Interviewer: Our target is a bacterial VOC family protein, and the starting design is a 63-residue minibinder.

Target sequence: MTPRSMSHVALCVRDFDRSMHFYRDLLGLEVSQEGTNTEAGEYQQGIYQVINRKLRFAILRAGKENAGPFGMGEDVPVIALIAPAESPPTGTSIKVDQIGISHIGFWVKGLDAVYEDLKSKGVTFAAPPHILGKTKAGVIRSAFAEDPDGILIQIDEITPA

Starting design: SLDDPDGPYTEEDMRLLVRFFLWYLEDEDPTPEEILAYVREFFGGDEDNFQMYARAFREYLAQ

Computed backbone of the complex, before any changes:
């Protein structure tokens, strides 16, 4: 196997419109595709063989010019949001010490300003800005936001030092 | 690698730093000369490391 890049991470969310507001409007991700998978027969053959229901989905990515600090070209992180259209999903978000996908991270510039802006808009933070580590390029600082379902979103800044 | 804070810089480290400083300084819309001036201060007078960076930067610009 020779992977070329990561294609996406998918999140099952409780309230599609609330999560869309968080990722699109608050985090500034761009919607590249959105819709509903309404034809149950199309999923008979796949990993979702037992899914015979409507799903709302969206594909979100950082904008074309929002590459990370080491340059990733046009292969930017992609998030898929998935929600059942007719009934809420069950379950809850995973804590950092539980098995699963613990968190998703994004690079930003001006971590303190981003933190204060999101906090003023009602975003809950599990951790305020703090030093995470040091590299030859600089010091990494991070904050941990919670999305509407409590899914952890790590927000990272690297500053030359 | 850049992840090793105590090791020597490699040519690959310098290629990553070229991308890093282009990203970090992009909002200033700097000239190549302005980037080099910033990076010279970053290396704190270490001329060998700075010249290794400058070679990687010129190679990037020539592409």
């Amino acid at each position: 196997m020779t992977p070329r890049s990561m294609s996406h991470v998918a999140l099952c969310v409780r309230d599609f419109d609330r999560s869309m507001h968080f990722y699109r409007d608050l985090l500034g991700l761009e919607v590249s595709q959105e819709g509903t998978n309404t034809e149950a027969g199309e999923y008979q053959q796949g990993i979702y063989q037992v899914i015979n229901r409507k799903l709302r989905f969206a594909i979100l990515r950082a904008g074309k010019e929002n590459a990370g600090p080491f340059g990733m070209g046009e292969d930017v992180p992609v998030i898929a949001l998935i929600a059942p259209a007719e009934s809420p999903p069950t379950g809850t978000s995973i804590k950092v010490d539980q098995i699963g996908i613990s968190h998703i991270g994004f690079w930003v510039k001006g971590l303190d300003a981003v933190y204060e802006d999101l906090k003023s808009k009602g975003v809950t933070f599990a951790a305020p800005p703090h030093i995470l580590g040091k590299t030859k390029a600089g010091v990494i600082r991070s904050a941990f936001a919670e999305d509407p379902d409590g899914i952890l979103i790590q927000i990272d800044e690297i500053t030359p030092a | 690698s850049l992840d090793d804070p105590d090791g020597p810089y490699t040519e690959e480290d310098m290629r990553l730093l070229v991308r890093f400083f282009l990203w970090y300084l992009e909002d200033e819309d700097p000239t190549p000369e302005e980037i080099l001036a910033y990076v010279r201060e970053f290396f704190g007078g270490d001329e060998d490391n700075f010249q290794m960076y400058a070679r990687a930067f010129r190679e990037y610009l020539a592409q």

How does the binder sit?

Designer: These structures and binding changes all come from computation, not from measurement. The binder's opening loop wraps around the target's Lys136 with backbone hydrogen bonds, and binder Asp13 adds a salt bridge. Its first helix lies across the target's Ala67 to Phe70 loop, Lys109, Ala137 and Ile158 to Pro160, with help from Phe42 in the second helix. Every residue we mention from 67 upward belongs to the target, and the lower numbers to the binder.

Interviewer: Is the Trp23→Tyr mutant likely to gain or lose affinity?

Designer: Likely to gain, so it becomes the parent sequence. Both rings in this first-helix position rest against Gly68, Pro69 and Lys109. Tyrosine trades a hydrogen bond to Ala67's backbone for one to Val108's, while Phe20 and Glu26 add packing nearby. The smaller ring may let the helix settle more snugly.

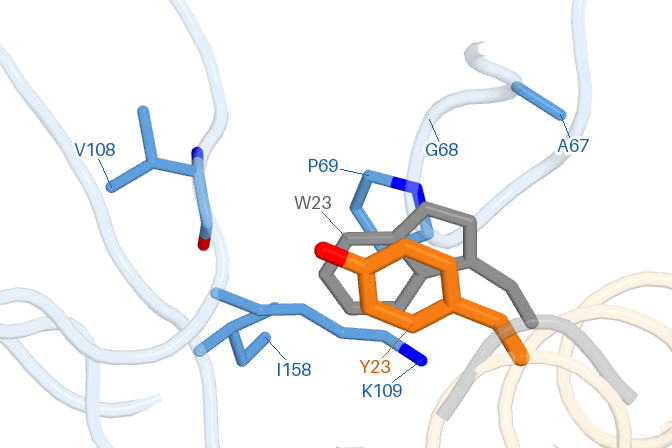
Trp23→Tyr beside the target's Ala67 to Pro69, Val108 and Lys109, with the old side chain gray, the new one orange and target residues blue. Here and below, any dashes link polar atoms that lie close in one sampled model; a bond that most other predictions lack is treated as absent in the text.

Interviewer: Where does Asn49→Gln land relative to the parent sequence?

Designer: On par, by prediction, and it is not kept. Neither amide, out in the third helix, makes lasting contact with the target.

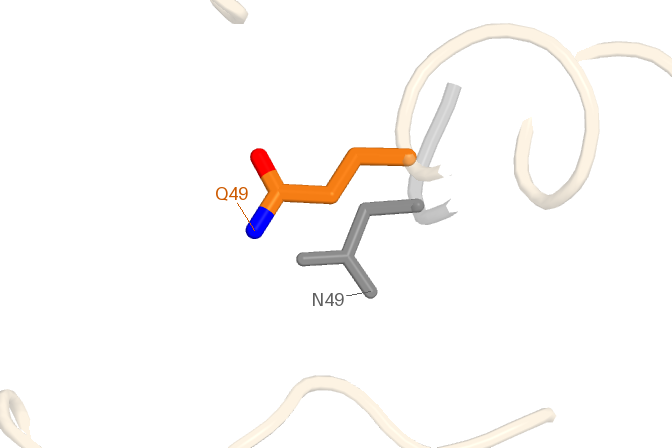
Asn49→Gln, with no target residue near enough to draw.

Interviewer: Does Leu2→Met with Tyr23→Phe hold the target more tightly?

Designer: Seemingly not; the modelled grip stays similar, so the parent stands. Met2 keeps leucine's contacts and also reaches Thr135 and Ala137. Phe23 packs like tyrosine but cannot bond to Val108. Either that bond matters little or the two changes offset each other.

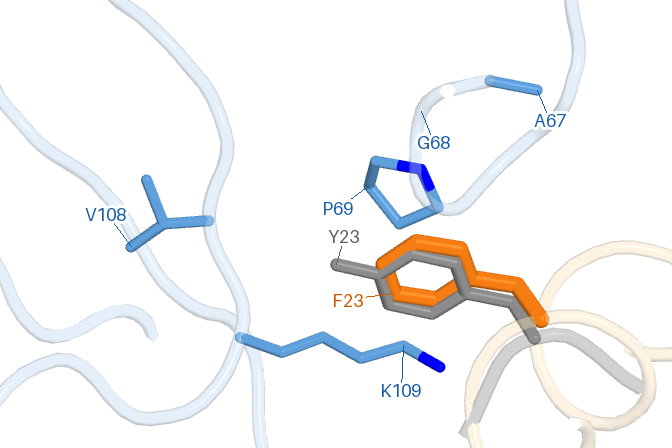
Tyr23→Phe beside the target's Ala67 to Pro69, Val108 and Lys109.

Interviewer: In which direction do Leu17→His, Tyr23→Trp and Glu26→Arg together push binding?

Designer: Sharply downward in the prediction, with no reliable placement of the binder, so the new contacts are unknown. In the parent, Leu17 packs against Ala137 and Glu26 pairs with Lys109. Histidine is more polar, arginine would bring like charges together, and tryptophan undoes the earlier gain. Any of them could contribute.

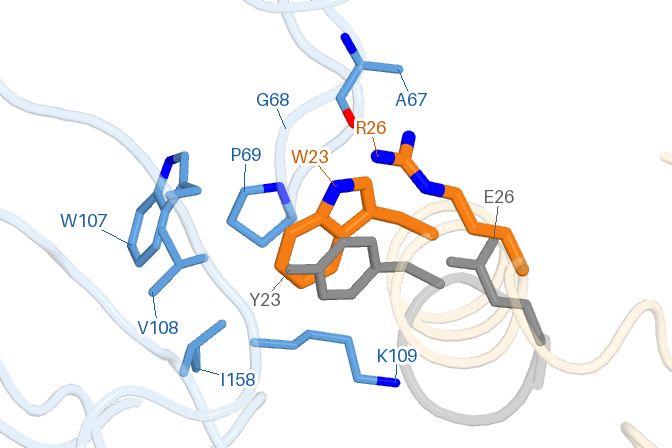
Tyr23→Trp and Glu26→Arg with the target's Ala67 to Pro69 and Trp107 to Lys109.

Interviewer: With Leu16→Ile and Phe21→Ile, does the binder become more or less sticky?

Designer: Less sticky, the model says. Ile16 still meets Phe70, but Ile21 only grazes Pro160, which phenylalanine covered. Leu2 and Arg19 lose Phe70, and Phe20 loses its backbone bond to Pro69. Side chains that branch so close to the backbone may disturb how this helix sits.

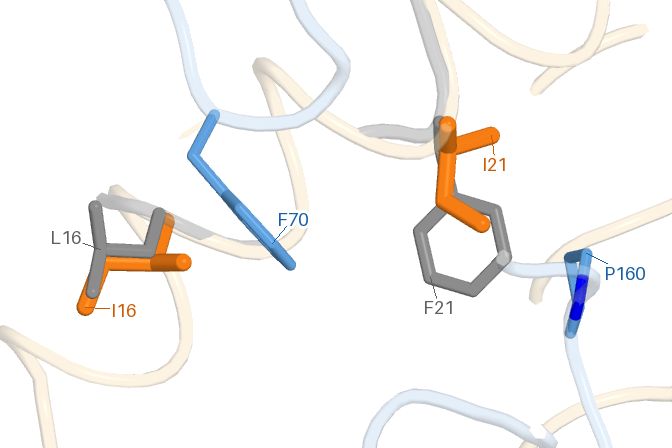
Leu16→Ile and Phe21→Ile with the target's Phe70 and Pro160.

Interviewer: Which way does affinity move with Asp3→Met and Pro5→Ile?

Designer: Predicted affinity rises, and this is the new parent sequence. The old loop residues hardly reached the target. Now Met3 lies against Thr135, and Ile5 against Lys134 and Thr135. Nonpolar side chains plausibly suit threonine's methyl group and lysine's carbon chain, though neither change can claim the credit alone.

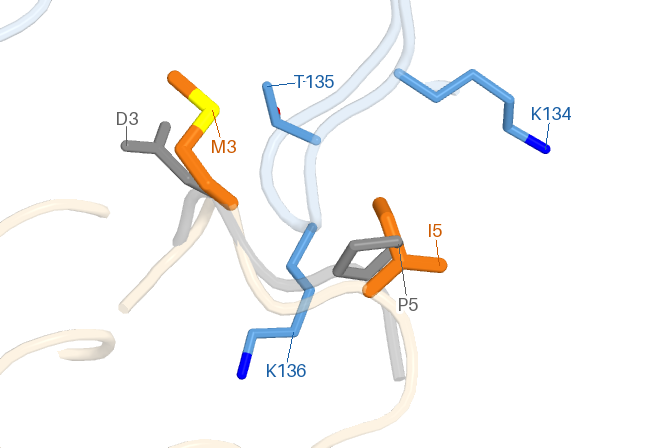
Asp3→Met and Pro5→Ile along the target's Lys134 to Lys136.

Interviewer: Would Asp4→Tyr with Phe21→Tyr gain or lose affinity?

Designer: It is expected to lose a great deal. Tyr21 still covers Pro160, but Tyr4 has no stable hold on the target, and the backbone bonds from positions 1, 4 and 7 to Lys136 disappear. That suggests aspartate helps shape the loop around the lysine.

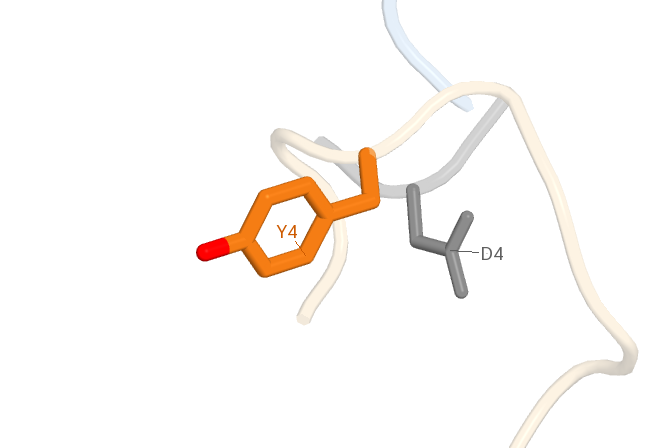
Asp4→Tyr, with no target residue within drawing range.

Interviewer: Where does Tyr24→Phe fall against the parent?

Designer: Level with it in the model, so we keep tyrosine. Either ring packs against Thr159 and Pro160, and the hydroxyl appears dispensable.

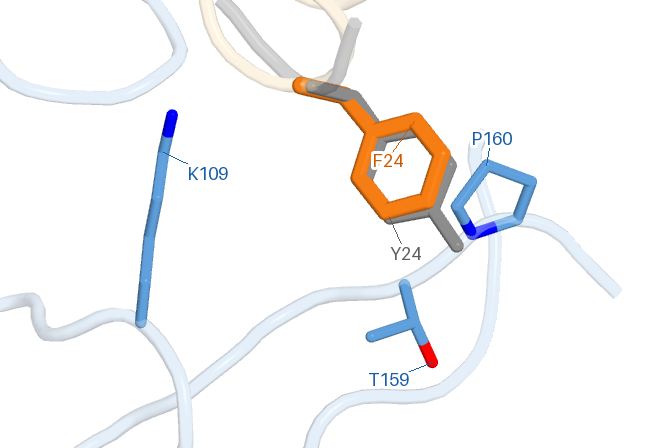
Tyr24→Phe with the target's Lys109, Thr159 and Pro160.

Interviewer: Does Ile5→Glu tighten the hold?

Designer: The predicted hold is much the same, and isoleucine stays. Glutamate keeps Lys134 but gives up Thr135, while Leu2 picks up Ala137 and Met3 picks up Phe70. The loop seems able to compensate, so position 5 need not be hydrophobic.

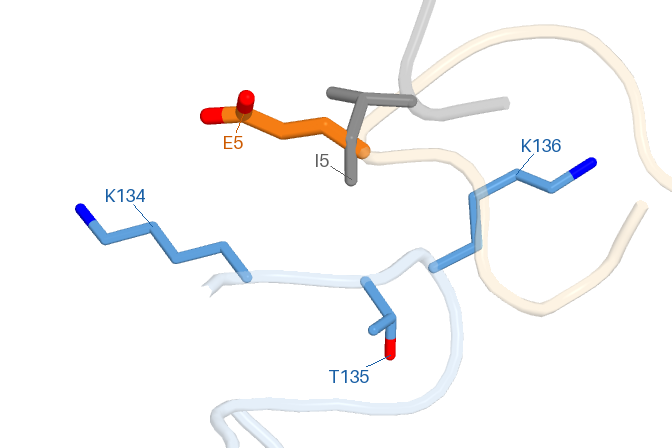
Ile5→Glu beside the target's Lys134 to Lys136.

Interviewer: Which way do Leu2→Val and Tyr9→Ser push binding?

Designer: Far downward, as modelled. Valine keeps the backbone bond to Lys136 but no longer reaches Phe70. Tyr9 packed against Lys136 and bonded to its backbone, whereas serine scarcely brushes it. Shortening both side chains probably leaves the loop poorly anchored.

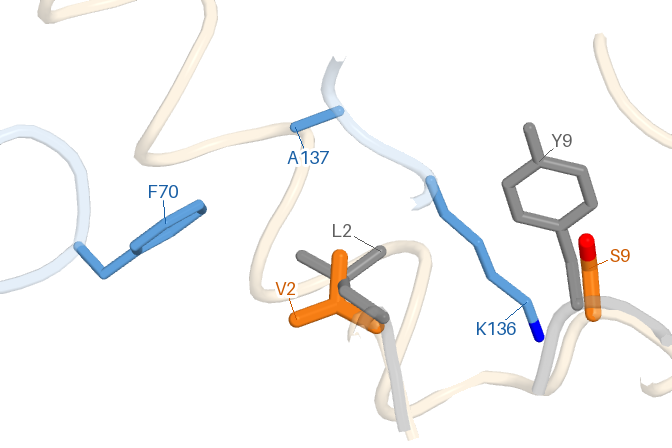
Leu2→Val and Tyr9→Ser with the target's Phe70, Lys136 and Ala137.

Interviewer: What happens to stickiness with Asp4→Phe and Tyr23→Phe?

Designer: The binder is predicted to be much less sticky. Phe23 preserves the parent's contacts. Phe4 finds Ile140, but positions 1 and 4 lose their bonds to Lys136, and Ile5 leaves Lys134 and Thr135. Again an aromatic residue at position 4 accompanies a disrupted loop, making it the likelier cause.

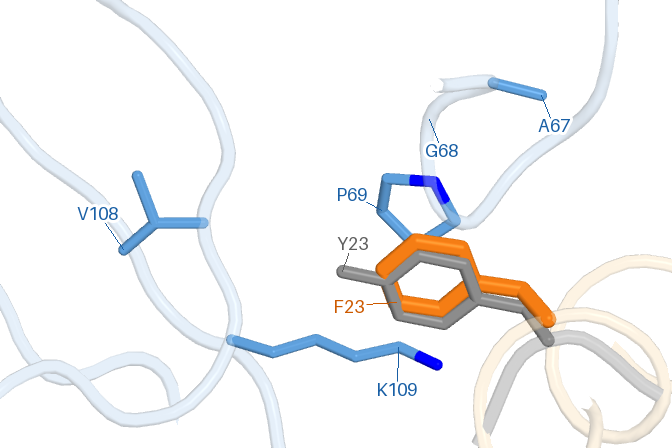
Tyr23→Phe against the target's Ala67 to Pro69, Val108 and Lys109.

Interviewer: Where does affinity go with Leu2→Met, Phe21→Arg and Asp27→Asn?

Designer: Steeply down, by prediction. Met2 touches Ala137 but lacks leucine's hold on Phe70 and Lys136, and Ile5 loses its packing. Arg21 still meets Pro160, while Asn27 gives up a faint contact with Lys109. Methionine was tolerated in an earlier mutant, so added positive charge near a lysine-rich site may share the blame.

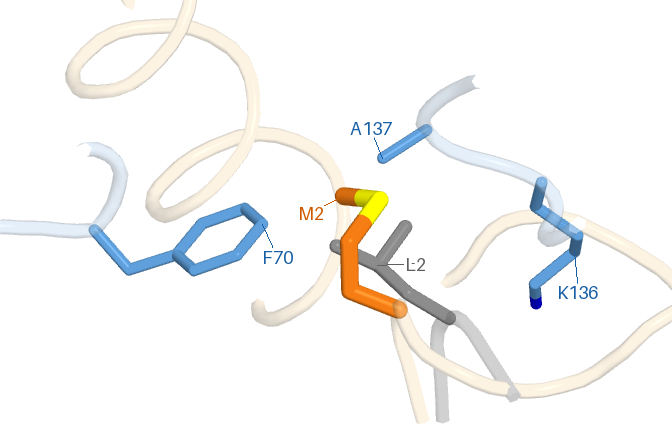
Leu2→Met with the target's Phe70, Lys136 and Ala137.

Interviewer: Is Ile5→Pro with Tyr23→Trp likely to gain or lose affinity?

Designer: Likely to lose. Both restore starting residues. Pro5 keeps Thr135 but not Lys134, Trp23 bonds to Ala67's backbone again, and Phe20 slips off Thr159. This fits the idea that the bulkier ring seats the helix less well, although proline may contribute.

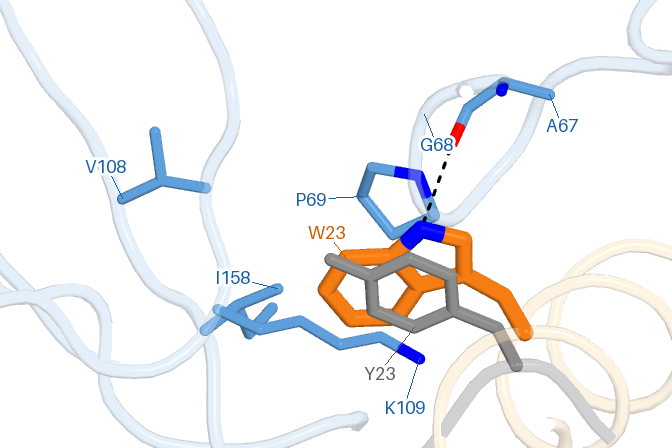
Tyr23→Trp beside the target's Ala67 to Pro69, Val108 and Lys109.

Interviewer: Where does Phe21→Met with Tyr24→Ile land?

Designer: About even with the parent in the model, and it is not carried forward. Met21 lets go of Pro160, and Ile24 keeps Pro160 but loses Thr159. The contacts don't explain why this costs so little, but these two rings are evidently replaceable.

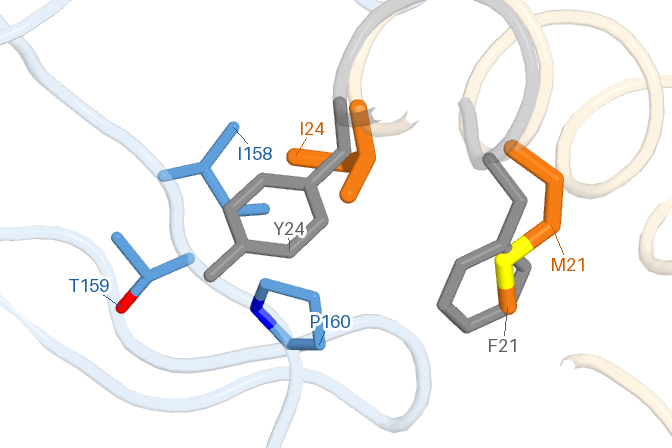
Phe21→Met and Tyr24→Ile with the target's Ile158 to Pro160.

Interviewer: Does combining Ile5→Pro, Gly7→Glu and Tyr23→Trp give a tighter grip?

Designer: Seemingly not; the predicted grip loosens. Glu7 keeps glycine's backbone bond to Lys136, but Pro5 only skims the target and Asp4 loses its bond. With Trp23 back, Phe20 again leaves Thr159. Glutamate does not rescue the other two changes.

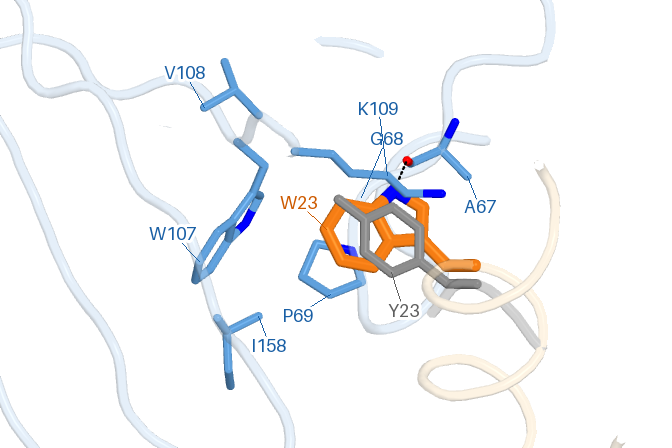
Tyr23→Trp with the target's Ala67 to Pro69 and Trp107 to Lys109.

Interviewer: In which direction do Leu25→Asn, Tyr38→Phe and Asn49→Gln push binding?

Designer: Upward in the prediction, and all three enter the parent sequence. In the second helix, Phe38 packs against Pro160, which tyrosine hardly reached, while Leu2 shifts its packing from Lys136 to Ala137. Positions 25 and 49 have no lasting target contact, and Gln49 alone was neutral earlier. A wholly nonpolar ring against proline is a plausible explanation, but an indirect effect of Asn25 remains possible.

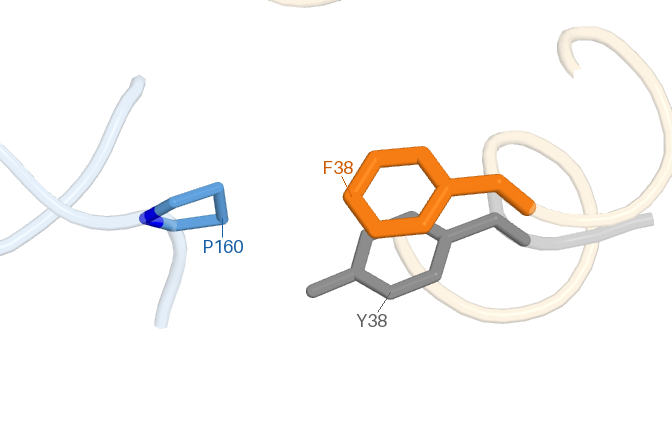
Tyr38→Phe beside the target's Pro160.

Interviewer: Does Leu2→Asn make the binder more or less sticky?

Designer: Far less sticky, the model predicts. Leucine packs against Phe70 and Ala137 and makes a backbone bond with Lys136. Asparagine abandons all three for Ala161, and Ser1, Met3 and Asp4 lose contacts too. A polar amide seems unable to pin the loop to that nonpolar patch.

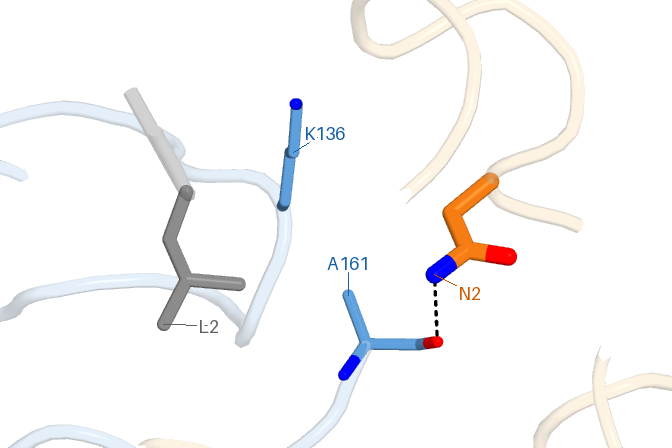
Leu2→Asn with the target's Lys136 and Ala161, the old binder overlaid on the new pose.

Interviewer: Which way does affinity move with Leu2→Gln?

Designer: Predicted affinity drops a long way. The longer amide makes only glancing contact with Phe70. Met3 moves from Thr135 to Lys136 and Ala137, and Ser1 and Asp4 again lose their bonds. Extra length apparently cannot substitute for a hydrophobic side chain.

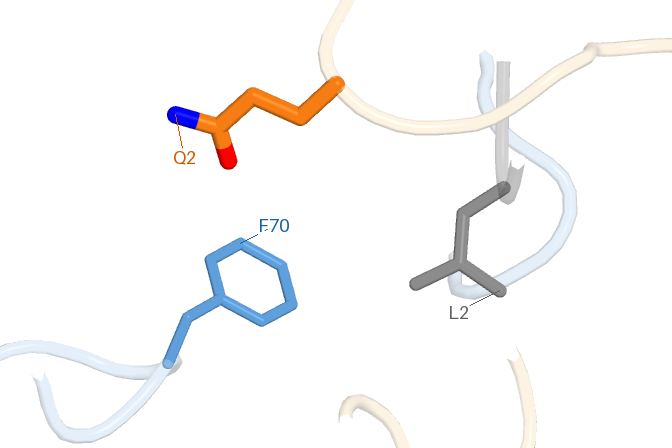
Leu2→Gln with the target's Phe70, the old binder overlaid on the new pose.

Interviewer: Would Phe20→Ile with Phe42→Leu gain or lose affinity?

Designer: It is expected to lose heavily. Phe20 spans Pro69, Phe70, Ala137 and Ile158 to Pro160, while isoleucine retains only Phe70 and Ala137. Leu42 drops the ring's contacts with Ala137 and Pro160. Tyr24 finds new contacts, but Leu2 and Tyr9 lose theirs in part. The smaller pair probably underfills the center of the interface.

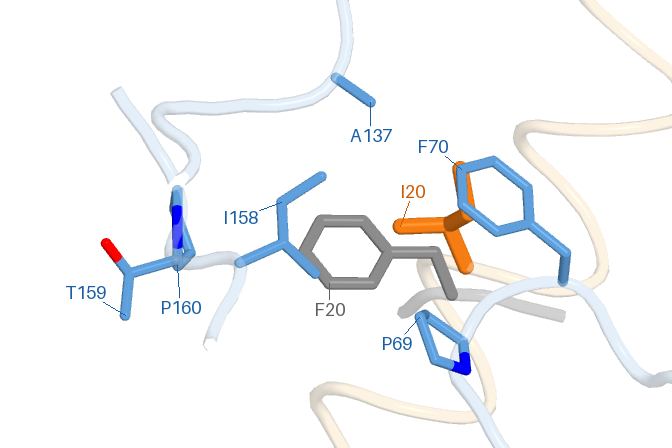
Phe20→Ile among the target's Pro69, Phe70, Ala137 and Ile158 to Pro160.

Interviewer: Which design comes out best overall?

Designer: The one carrying Asp3→Met, Pro5→Ile, Trp23→Tyr, Leu25→Asn, Tyr38→Phe and Asn49→Gln. It is predicted to bind far better than the starting design, with a confidently modelled interface.

Final design: SLMDIDGPYTEEDMRLLVRFFLYYNEDEDPTPEEILAFVREFFGGDEDQFQMYARAFREYLAQ

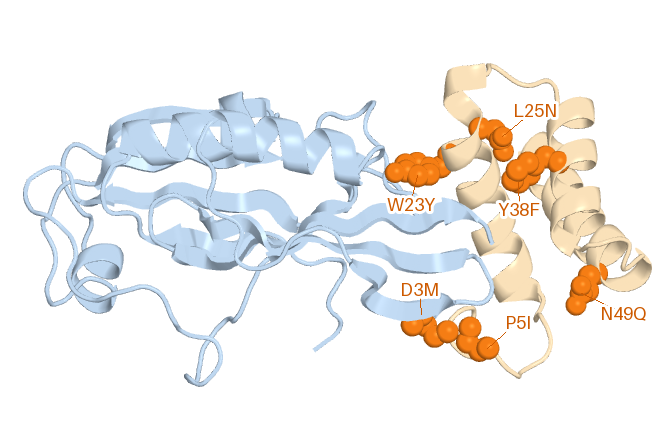
The final complex, with the target pale blue, the binder pale orange and side chains that differ from the start as orange spheres.

Interviewer: What does this target want from a binder?

Designer: The predictions favor a loop closely fitted around the target's Lys136. The clearest need is a hydrophobic residue such as leucine at binder position 2, reaching Phe70 and Ala137. Asp4 and Tyr9 appear to support that loop, Asp13 supplies its salt bridge, and Met3 with Ile5 adds packing along Lys134 and Thr135.

On the helices, they favor aromatic rings at 20 and 42, probably phenylalanine at 38 against Pro160, tyrosine over tryptophan at 23, and Glu26 kept opposite Lys109. Positions 5, 24 and 49 allow some variety. They argue against amides at position 2 and, less certainly because those changes came in combinations, against aromatics at 4, smaller residues at 9, 20 and 42, and arginine at 21 or 26.